User: An exposed strand edge offers backbone hydrogen bonds, but water already satisfies them, so a binder has to replace that water and also suit the greasy and charged side chains nearby. How does a 79-residue minibinder approach such a site on a nuclear transport factor 2 family protein from Bacteroidota?

Target sequence: MKRIVSVIVVLFVVFQLKGQENNQLNRILISAIDSYTTNNKDLVRNKFSLQDTSRYYICMDGLPADFPYGNVQNATFFSLSNLKGIPDSFKHKLKKGINALFISLNISNNQIIITISERIVRRPKKNNLNIAISDWGIFTYEYSCEKQKWELKEPKYGGV

Starting binder: MRRFVLVDEITVSRKYDSSESLSDVMMELIDRADDKAEEIAKKVLGDDPDRLMVVDSNFQIPAEDDDTLSLKARIYIEV

The predicted pose of the binder on its target:
Amino acid sequence: MKRIVSVIVVLFVVFQLKGQENNQLNRILISAIDSYTTNNKDLVRNKFSLQDTSRYYICMDGLPADFPYGNVQNATFFSLSNLKGIPDSFKHKLKKGINALFISLNISNNQIIITISERIVRRPKKNNLNIAISDWGIFTYEYSCEKQKWELKEPKYGGV
Amino acid sequence: MRRFVLVDEITVSRKYDSSESLSDVMMELIDRADDKAEEIAKKVLGDDPDRLMVVDSNFQIPAEDDDTLSLKARIYIEV
């Protein structure tokens, strides 16, 4: 009985560590998105003649497969990896153009660097895709062994 | 696996002032880049309806006193 309990405890700890790792990365990604989108001064720069200003379009192609999309408020996620699978209502929006967030993830030993770029995305024809970068933010997270957590360094922003 | 080849790089530019909507000027430049890219793609590929053309562009940050907004566009075609 004690040997069976010990095996169960070890298996449980292994599963918790794997889940903890995925949860930490997704929490960091959500934190970076939230930091970018809650900058009230940038709302005036996002032109709303192309889209509803109350919602954010976010390209999901740079996000992990287990990303919890429902945890990002006021966001519509889309993919450009399968252009033929795009819904008709969204094709109309892409024909005019949308202002969307794109996310790039770079991981090293002690840094997670998340680049969020604002892009105007247009698909004026079936086989034509135009992506124009206007603005960006860089969010660097460093692991603190002392505090046992990832800490956001001062974000950097740029663009037009 | 999709492969893309850079076929050209162009710049389109426009003067603007504070009386104009920045987003309208940006969309005008995007439209002009798209038009030029389509023209270039037709010369390179002829009439190939299945190839994807991607225009990957970035607005260039104007100098402090510069009233010109520029869009640098790289034109890629699927191979």

Reply: All effects on binding here are estimated from modeled structures, and none has been tested by experiment. The binder's second strand pairs with the target's edge, with Met53, Val55, Ser57 and Phe59 making backbone hydrogen bonds along target Asn127 to Ile133. From the binder's first helix, Ile30 rests on target Ile120 and Ala132, Asp31 and Asp34 form salt bridges with target Arg122, and Glu38 pairs with target Lys125. This is our first working design, and each mutation is made on, and compared with, the working design of the moment.

User: What does F59S do in the second strand?

Reply: It is predicted to destabilize the complex. Binder Phe59 lies against target Ser134 and Val160 and pairs with the Ile133 backbone, whereas serine only grazes all three. The ring probably helps hold this end of the strand down, and it stays.

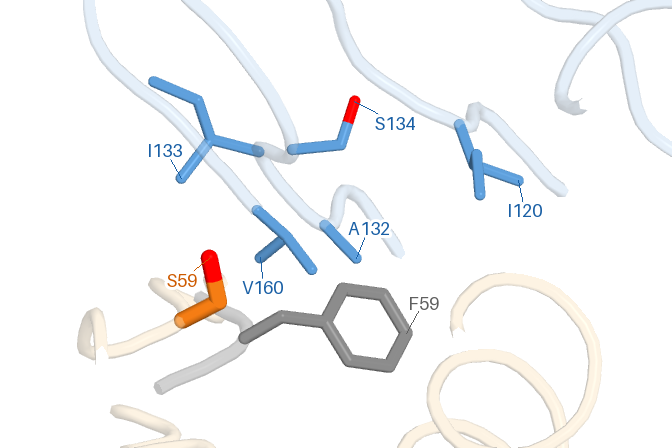
F59S near target Ile133, Ser134 and Val160, with the old side chain gray, the new one orange and target residues blue. Dashes in these pictures mark polar contacts in a single prediction; the text follows the consensus of the predictions, so the two can differ.

User: How about F59L, with L52V in the loop before that strand?

Reply: Predicted affinity decreases sharply. Binder Leu52 normally touches target Leu83 and Asn127, and Phe59 covers the opposite end of the pairing. With both shortened, the binder has no reliable placement. Both ends may loosen, but the two effects cannot be separated.

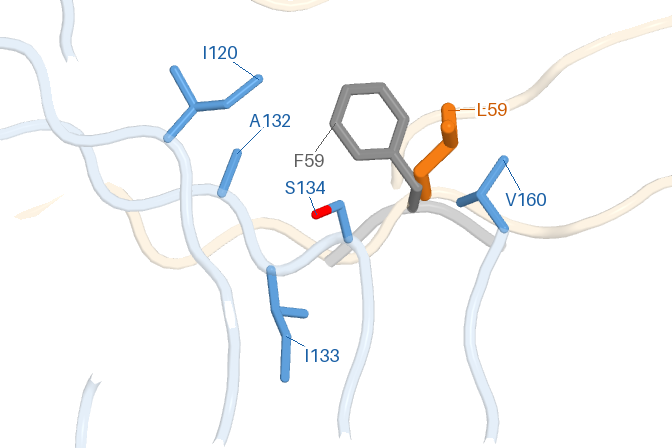
F59L with target Ile133, Ser134 and Val160.

User: And D31N in the first helix, plus V55Y and S57A in the strand?

Reply: This design comes out far behind in the prediction, with no dependable bound structure. It removes the charge facing target Arg122, puts a bulky ring beside target Asn130, and deletes the hydroxyl that bonds to the target's Ile131 backbone. Any of these could contribute.

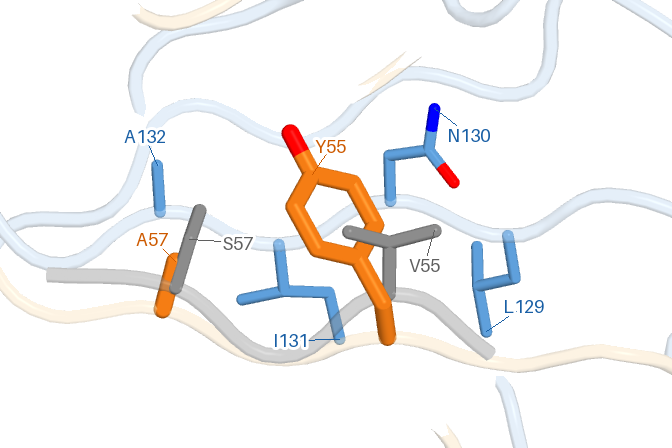
S57A and V55Y along target Leu129 to Ala132.

User: What if the helix takes two tyrosines, L22Y and I30Y?

Reply: The pair underperforms in silico. Binder Tyr22 makes fuller contact with target Val160, and Tyr30 adds hydrogen bonds to the target backbone at Ile120, Arg122 and Asn130. However, Arg122 loses its contact with binder Met27 and its salt bridge with Asp34, so the rings may disturb more than they contribute.

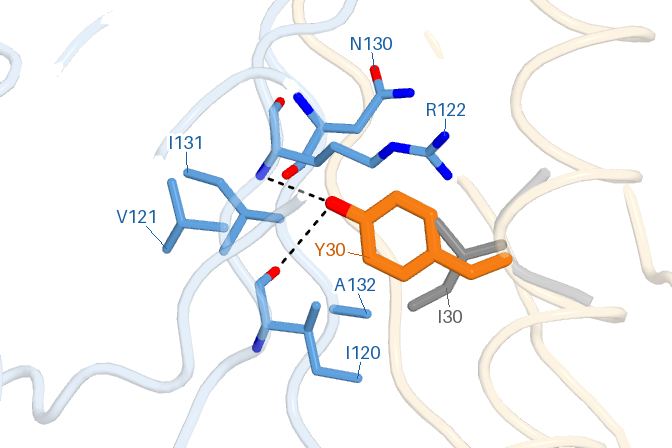
I30Y among target Ile120, Arg122, Asn130 and Ala132.

User: Does S23Q, early in that helix, change anything?

Reply: Predicted affinity is essentially unchanged. Serine touches target Lys47, while glutamine touches the neighboring Phe48, apparently an even trade. The starting sequence remains the working design.

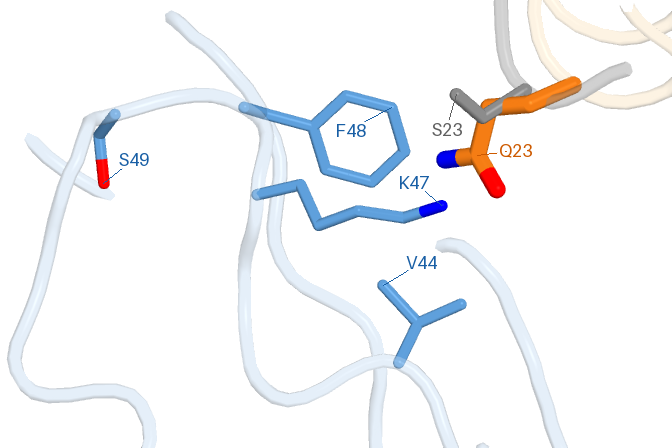
S23Q beside target Lys47 and Phe48.

User: What about the loop mutations S21D and R51L?

Reply: Together they are predicted to boost binding, and both enter the working design. The contacts do not explain why: before and after, binder position 21 has no persistent target partner, and position 51 only brushes target Asn127.

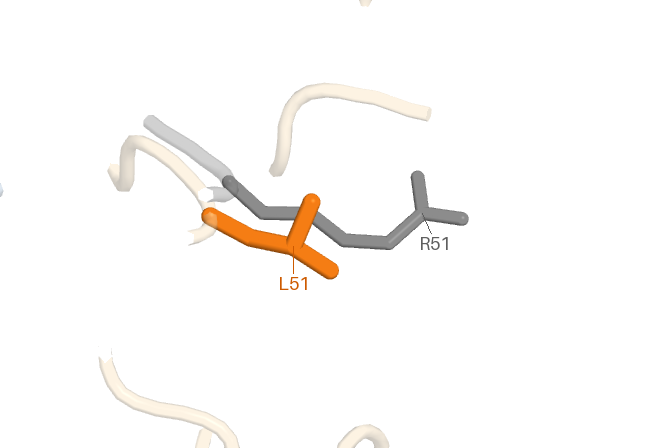
R51L, with no target residue near enough to be drawn.

User: How does D34N fare in the first helix?

Reply: It comes out ahead in the prediction and is carried forward. Binder Asp34 has a salt bridge with target Arg122 and a hydrogen bond to Asn130. Asn34 gives up the bridge but bonds to both target Asn128 and Asn130, and binder Glu38 gains a bond to Asn128. An amide can both donate and accept hydrogen bonds, which plausibly suits these asparagines better than a carboxylate does.

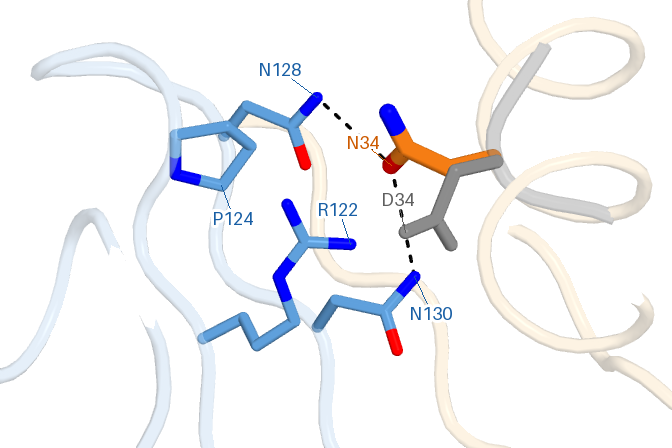
D34N with target Arg122, Asn128 and Asn130.

User: What follows from M26T in the helix and M53N in the strand?

Reply: They are predicted to diminish binding greatly. Thr26 still touches target Phe48, and Asn53 adds hydrogen bonds to target Asn127 and Asn128. Yet binder Glu38 loses its bond to Asn128, and Phe59 loses its hold on target Ile133 and Ser134. The local gains seem to come at the expense of the wider interface.

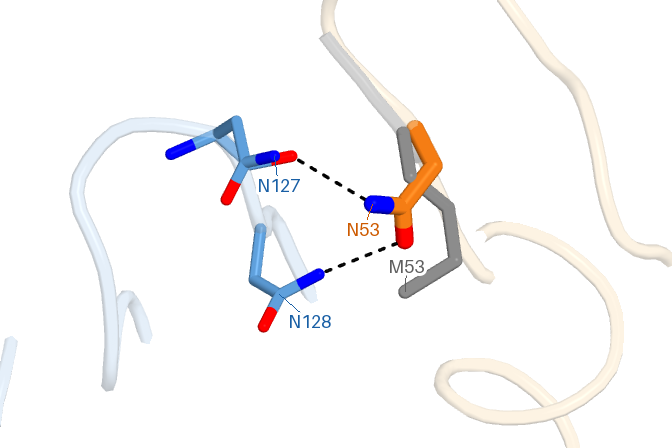
M53N next to target Asn127 and Asn128.

User: And I30Q combined with M53A?

Reply: That design underperforms badly in silico. Gln30 finds hydrogen bonds to target Ile120 and Asn130, but Ala53 keeps only its backbone pairing and no longer rests on target Asn128. Binder Asn34 also loses its bonds to Asn128 and Asn130. Burying a polar group and stripping away methionine's packing could both be costly.

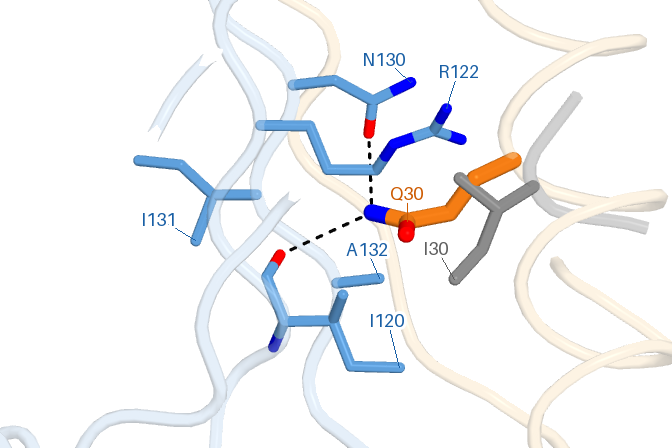
I30Q facing target Ile120, Arg122, Asn130 and Ala132.

User: What happens with M53Y and S57P, both in the strand?

Reply: A large destabilization is predicted, and no bound arrangement is trustworthy. Binder Ser57 ordinarily pairs with target Ile131 and Ile133. Proline lacks a backbone NH and fits strands poorly, making it a likely culprit, though tyrosine's bulk by target Asn128 may also matter.

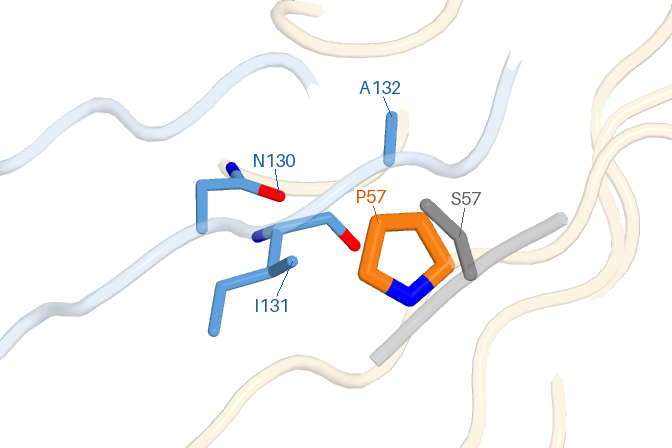
S57P opposite target Asn130, Ile131 and Ala132.

User: How does the loop respond to L51Y?

Reply: Predicted affinity decreases, so Leu51 stays. Either side chain only skims target Asn127, but with tyrosine, binder Pro49 loses its backbone hydrogen bond to that residue. Position 51 may therefore act through the shape of the loop.

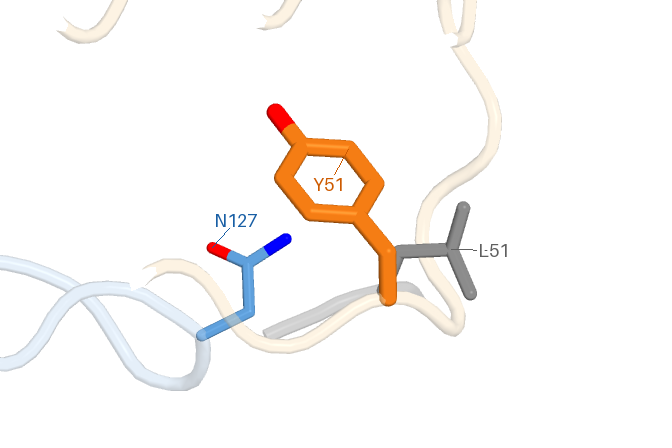
L51Y near target Asn127.

User: What does M53T do by itself?

Reply: It comes out behind in the prediction. Threonine preserves the backbone pairing with target Asn127 and Leu129 but loses the packing against Asn128. The bonds from binder Asn34 to target Asn130 and from binder Glu38 to target Asn128 also disappear. Threonine generally suits strands, so this suggests that methionine's long side chain supports the neighboring polar network.

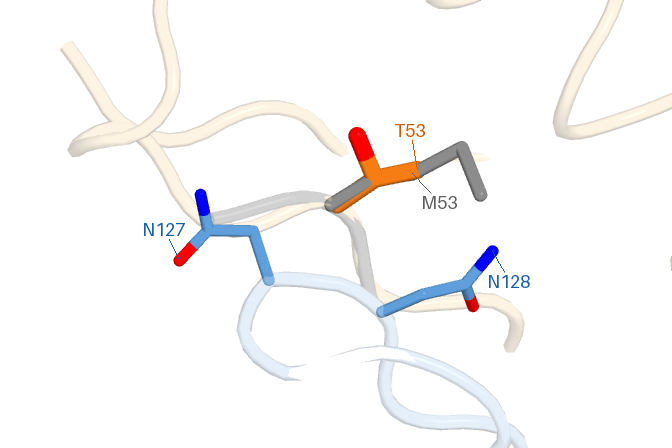
M53T with target Asn127 and Asn128.

User: How about S23D in the helix with V55I in the strand?

Reply: The combination is predicted to diminish binding. In the working design, Ser23 bonds to the backbone of target Lys47 and touches both it and Phe48, while Asp23 merely touches Lys47. Ile55 reproduces valine's contacts, and binder Leu69 leaves target Val160. The lost contacts hint at Asp23, but neither mutation is isolated.

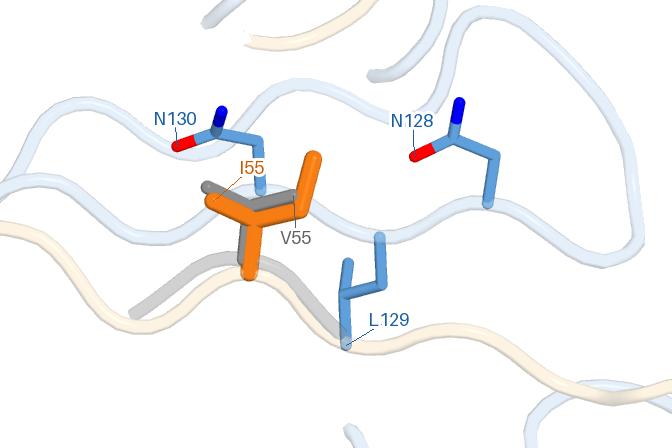
V55I beside target Asn128, Leu129 and Asn130.

User: And the loop mutation D50N together with F59L?

Reply: Predicted affinity decreases steeply, and the binder's position becomes uncertain. Binder Asp50 has only glancing contact with target Asn127, while Phe59 sits on target Ser134 and Val160. F59L has now accompanied this result twice, which casts suspicion on it, although each time it has a partner.

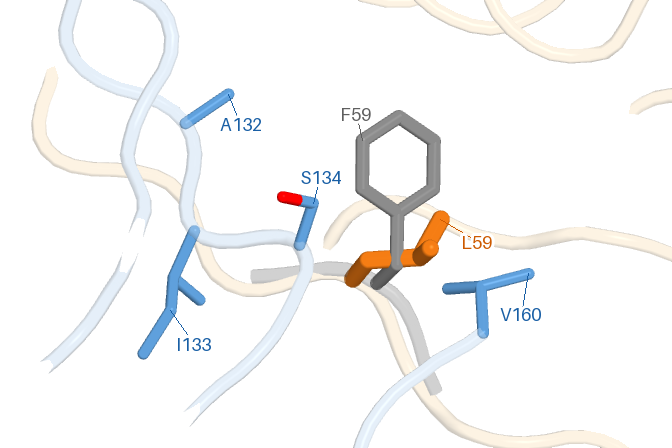
F59L by target Ala132, Ile133, Ser134 and Val160.

User: What comes of S23D, M27Y and V55G?

Reply: They fall far behind in the prediction, leaving no credible complex to inspect. Binder Met27 fits against target Phe48, Ile120 and Arg122, where a rigid ring may be awkward. Glycine could slacken the strand opposite target Leu129 and Ile131, and Asp23 may again cost the bond to target Lys47.

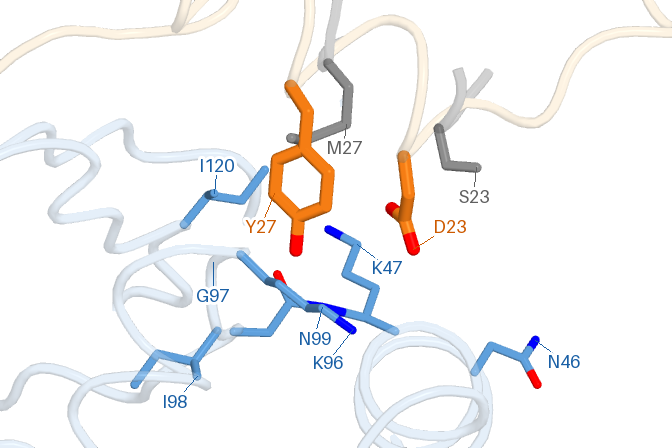
M27Y and S23D with target Lys47, Lys96 and Ile120.

User: What about S23A and N34L, both in the helix?

Reply: These are predicted to destabilize the complex strongly. Ala23 trades target Lys47 for contact with Leu50, keeping Phe48. Leu34 leans on target Pro124 and Asn130 but cannot make asparagine's hydrogen bonds, and binder Glu38 loses its bond to target Asn128. Nonpolar contact appears to be a poor substitute for these bonds.

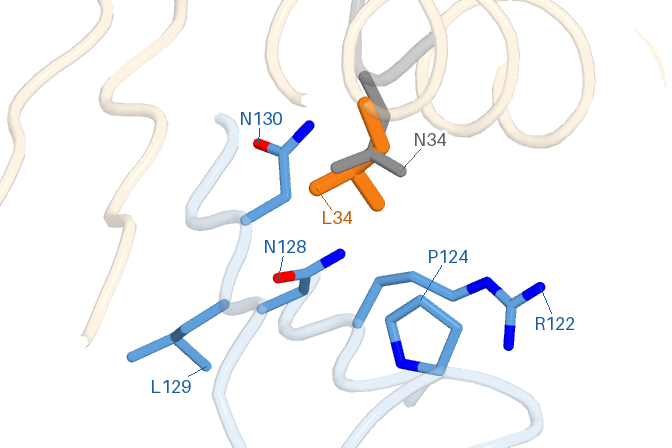
N34L among target Pro124, Asn128 and Asn130.

User: How do M26L and F59H compare with the working design?

Reply: They underperform by a wide margin in silico. Binder residue 26 shifts from target Phe48 to Ser134 and Val160. His59 still touches those two, but a hydrogen bond to the target's Ile133 backbone replaces the regular strand pairing there. Binder Met27 and Leu69 lose target Arg122 and Val160, respectively, so the pair may rearrange this corner unfavorably.

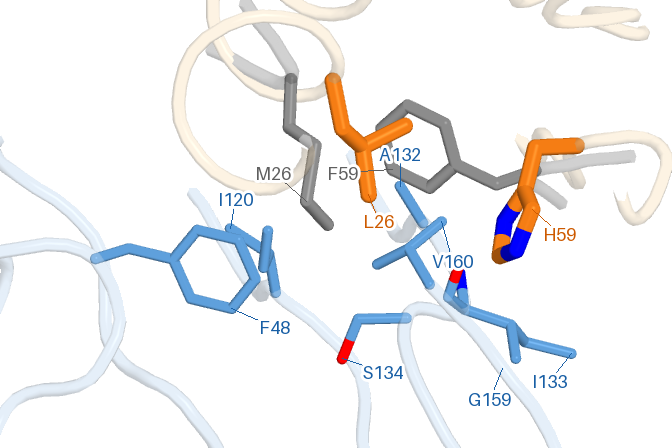
F59H and M26L around target Phe48, Ile133, Ser134 and Val160.

User: And M26K and M27L in the helix, with N58I in the strand?

Reply: Predicted affinity increases, and all three join the working design. Lys26 leaves target Phe48 to lie along Ile120 and bond to the Val160 backbone, despite the like charge of target Lys47 nearby. Leu27 keeps only Phe48 among methionine's partners, and Ile58 settles against target Ile133, which asparagine hardly reaches. The added strand packing and the lysine's bond may outweigh the repulsion, but the credit belongs to the set.

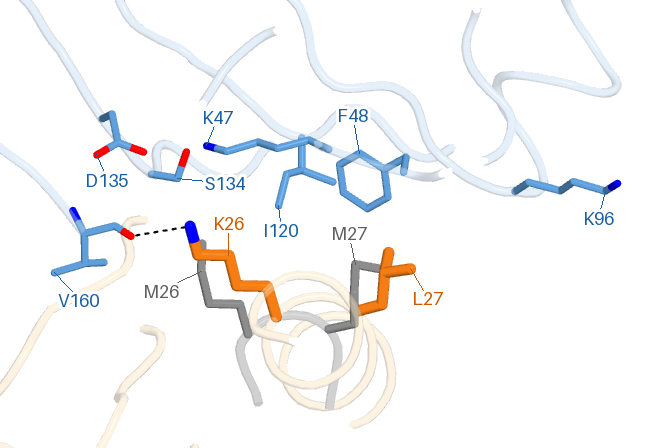
M26K and M27L with target Lys47, Phe48, Ile120 and Val160.

User: Which design is best overall?

Reply: The one carrying S21D, M26K, M27L, D34N, R51L and N58I. It comes out far ahead of the start in the prediction, and its interface is modeled with confidence.

Final binder: MRRFVLVDEITVSRKYDSSEDLSDVKLELIDRANDKAEEIAKKVLGDDPDLLMVVDSIFQIPAEDDDTLSLKARIYIEV

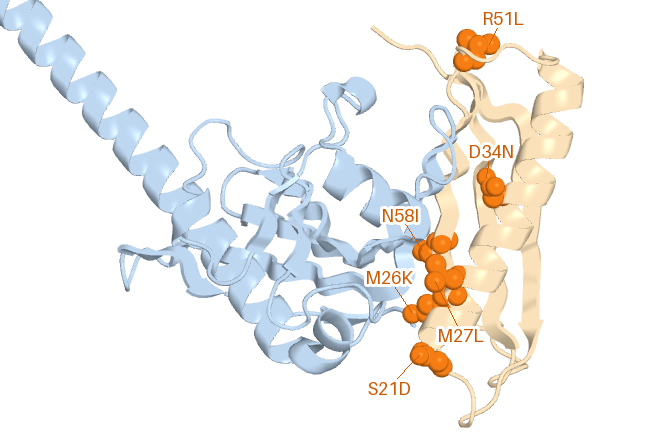
The whole final complex, with the target pale blue, the binder pale orange and side chains that differ from the start as orange spheres.

User: So what does this target want from a binder?

Reply: The predictions favor an intact strand paired with target Asn127 to Ile133, supported by side chains along its length. On the binder, that means a long, flexible methionine at 53, a compact valine at 55, a serine able to bond to the target backbone at 57, and a phenylalanine at 59 against target Ser134 and Val160. Single mutations support the choices at 53 and 59, while the others rest on combinations.

In the binder's helix, they favor a nonpolar Ile30 over target Ile120 and Ala132, and a neutral amide at 34 for target Asn128 and Asn130, with Asp31 and Glu38 retained opposite target Arg122 and Lys125. Binder Lys26, Leu27 and Ile58 are favored as a group, as are Asp21 and Leu51.

The predictions disfavor designs that put proline or glycine in the pairing strand, shorten Met53, replace Phe59, or place tyrosine at 51 or a larger polar residue at 30. Several disfavored designs gain hydrogen bonds while losing established contacts, so a new bond is best judged by what happens to the rest of the interface.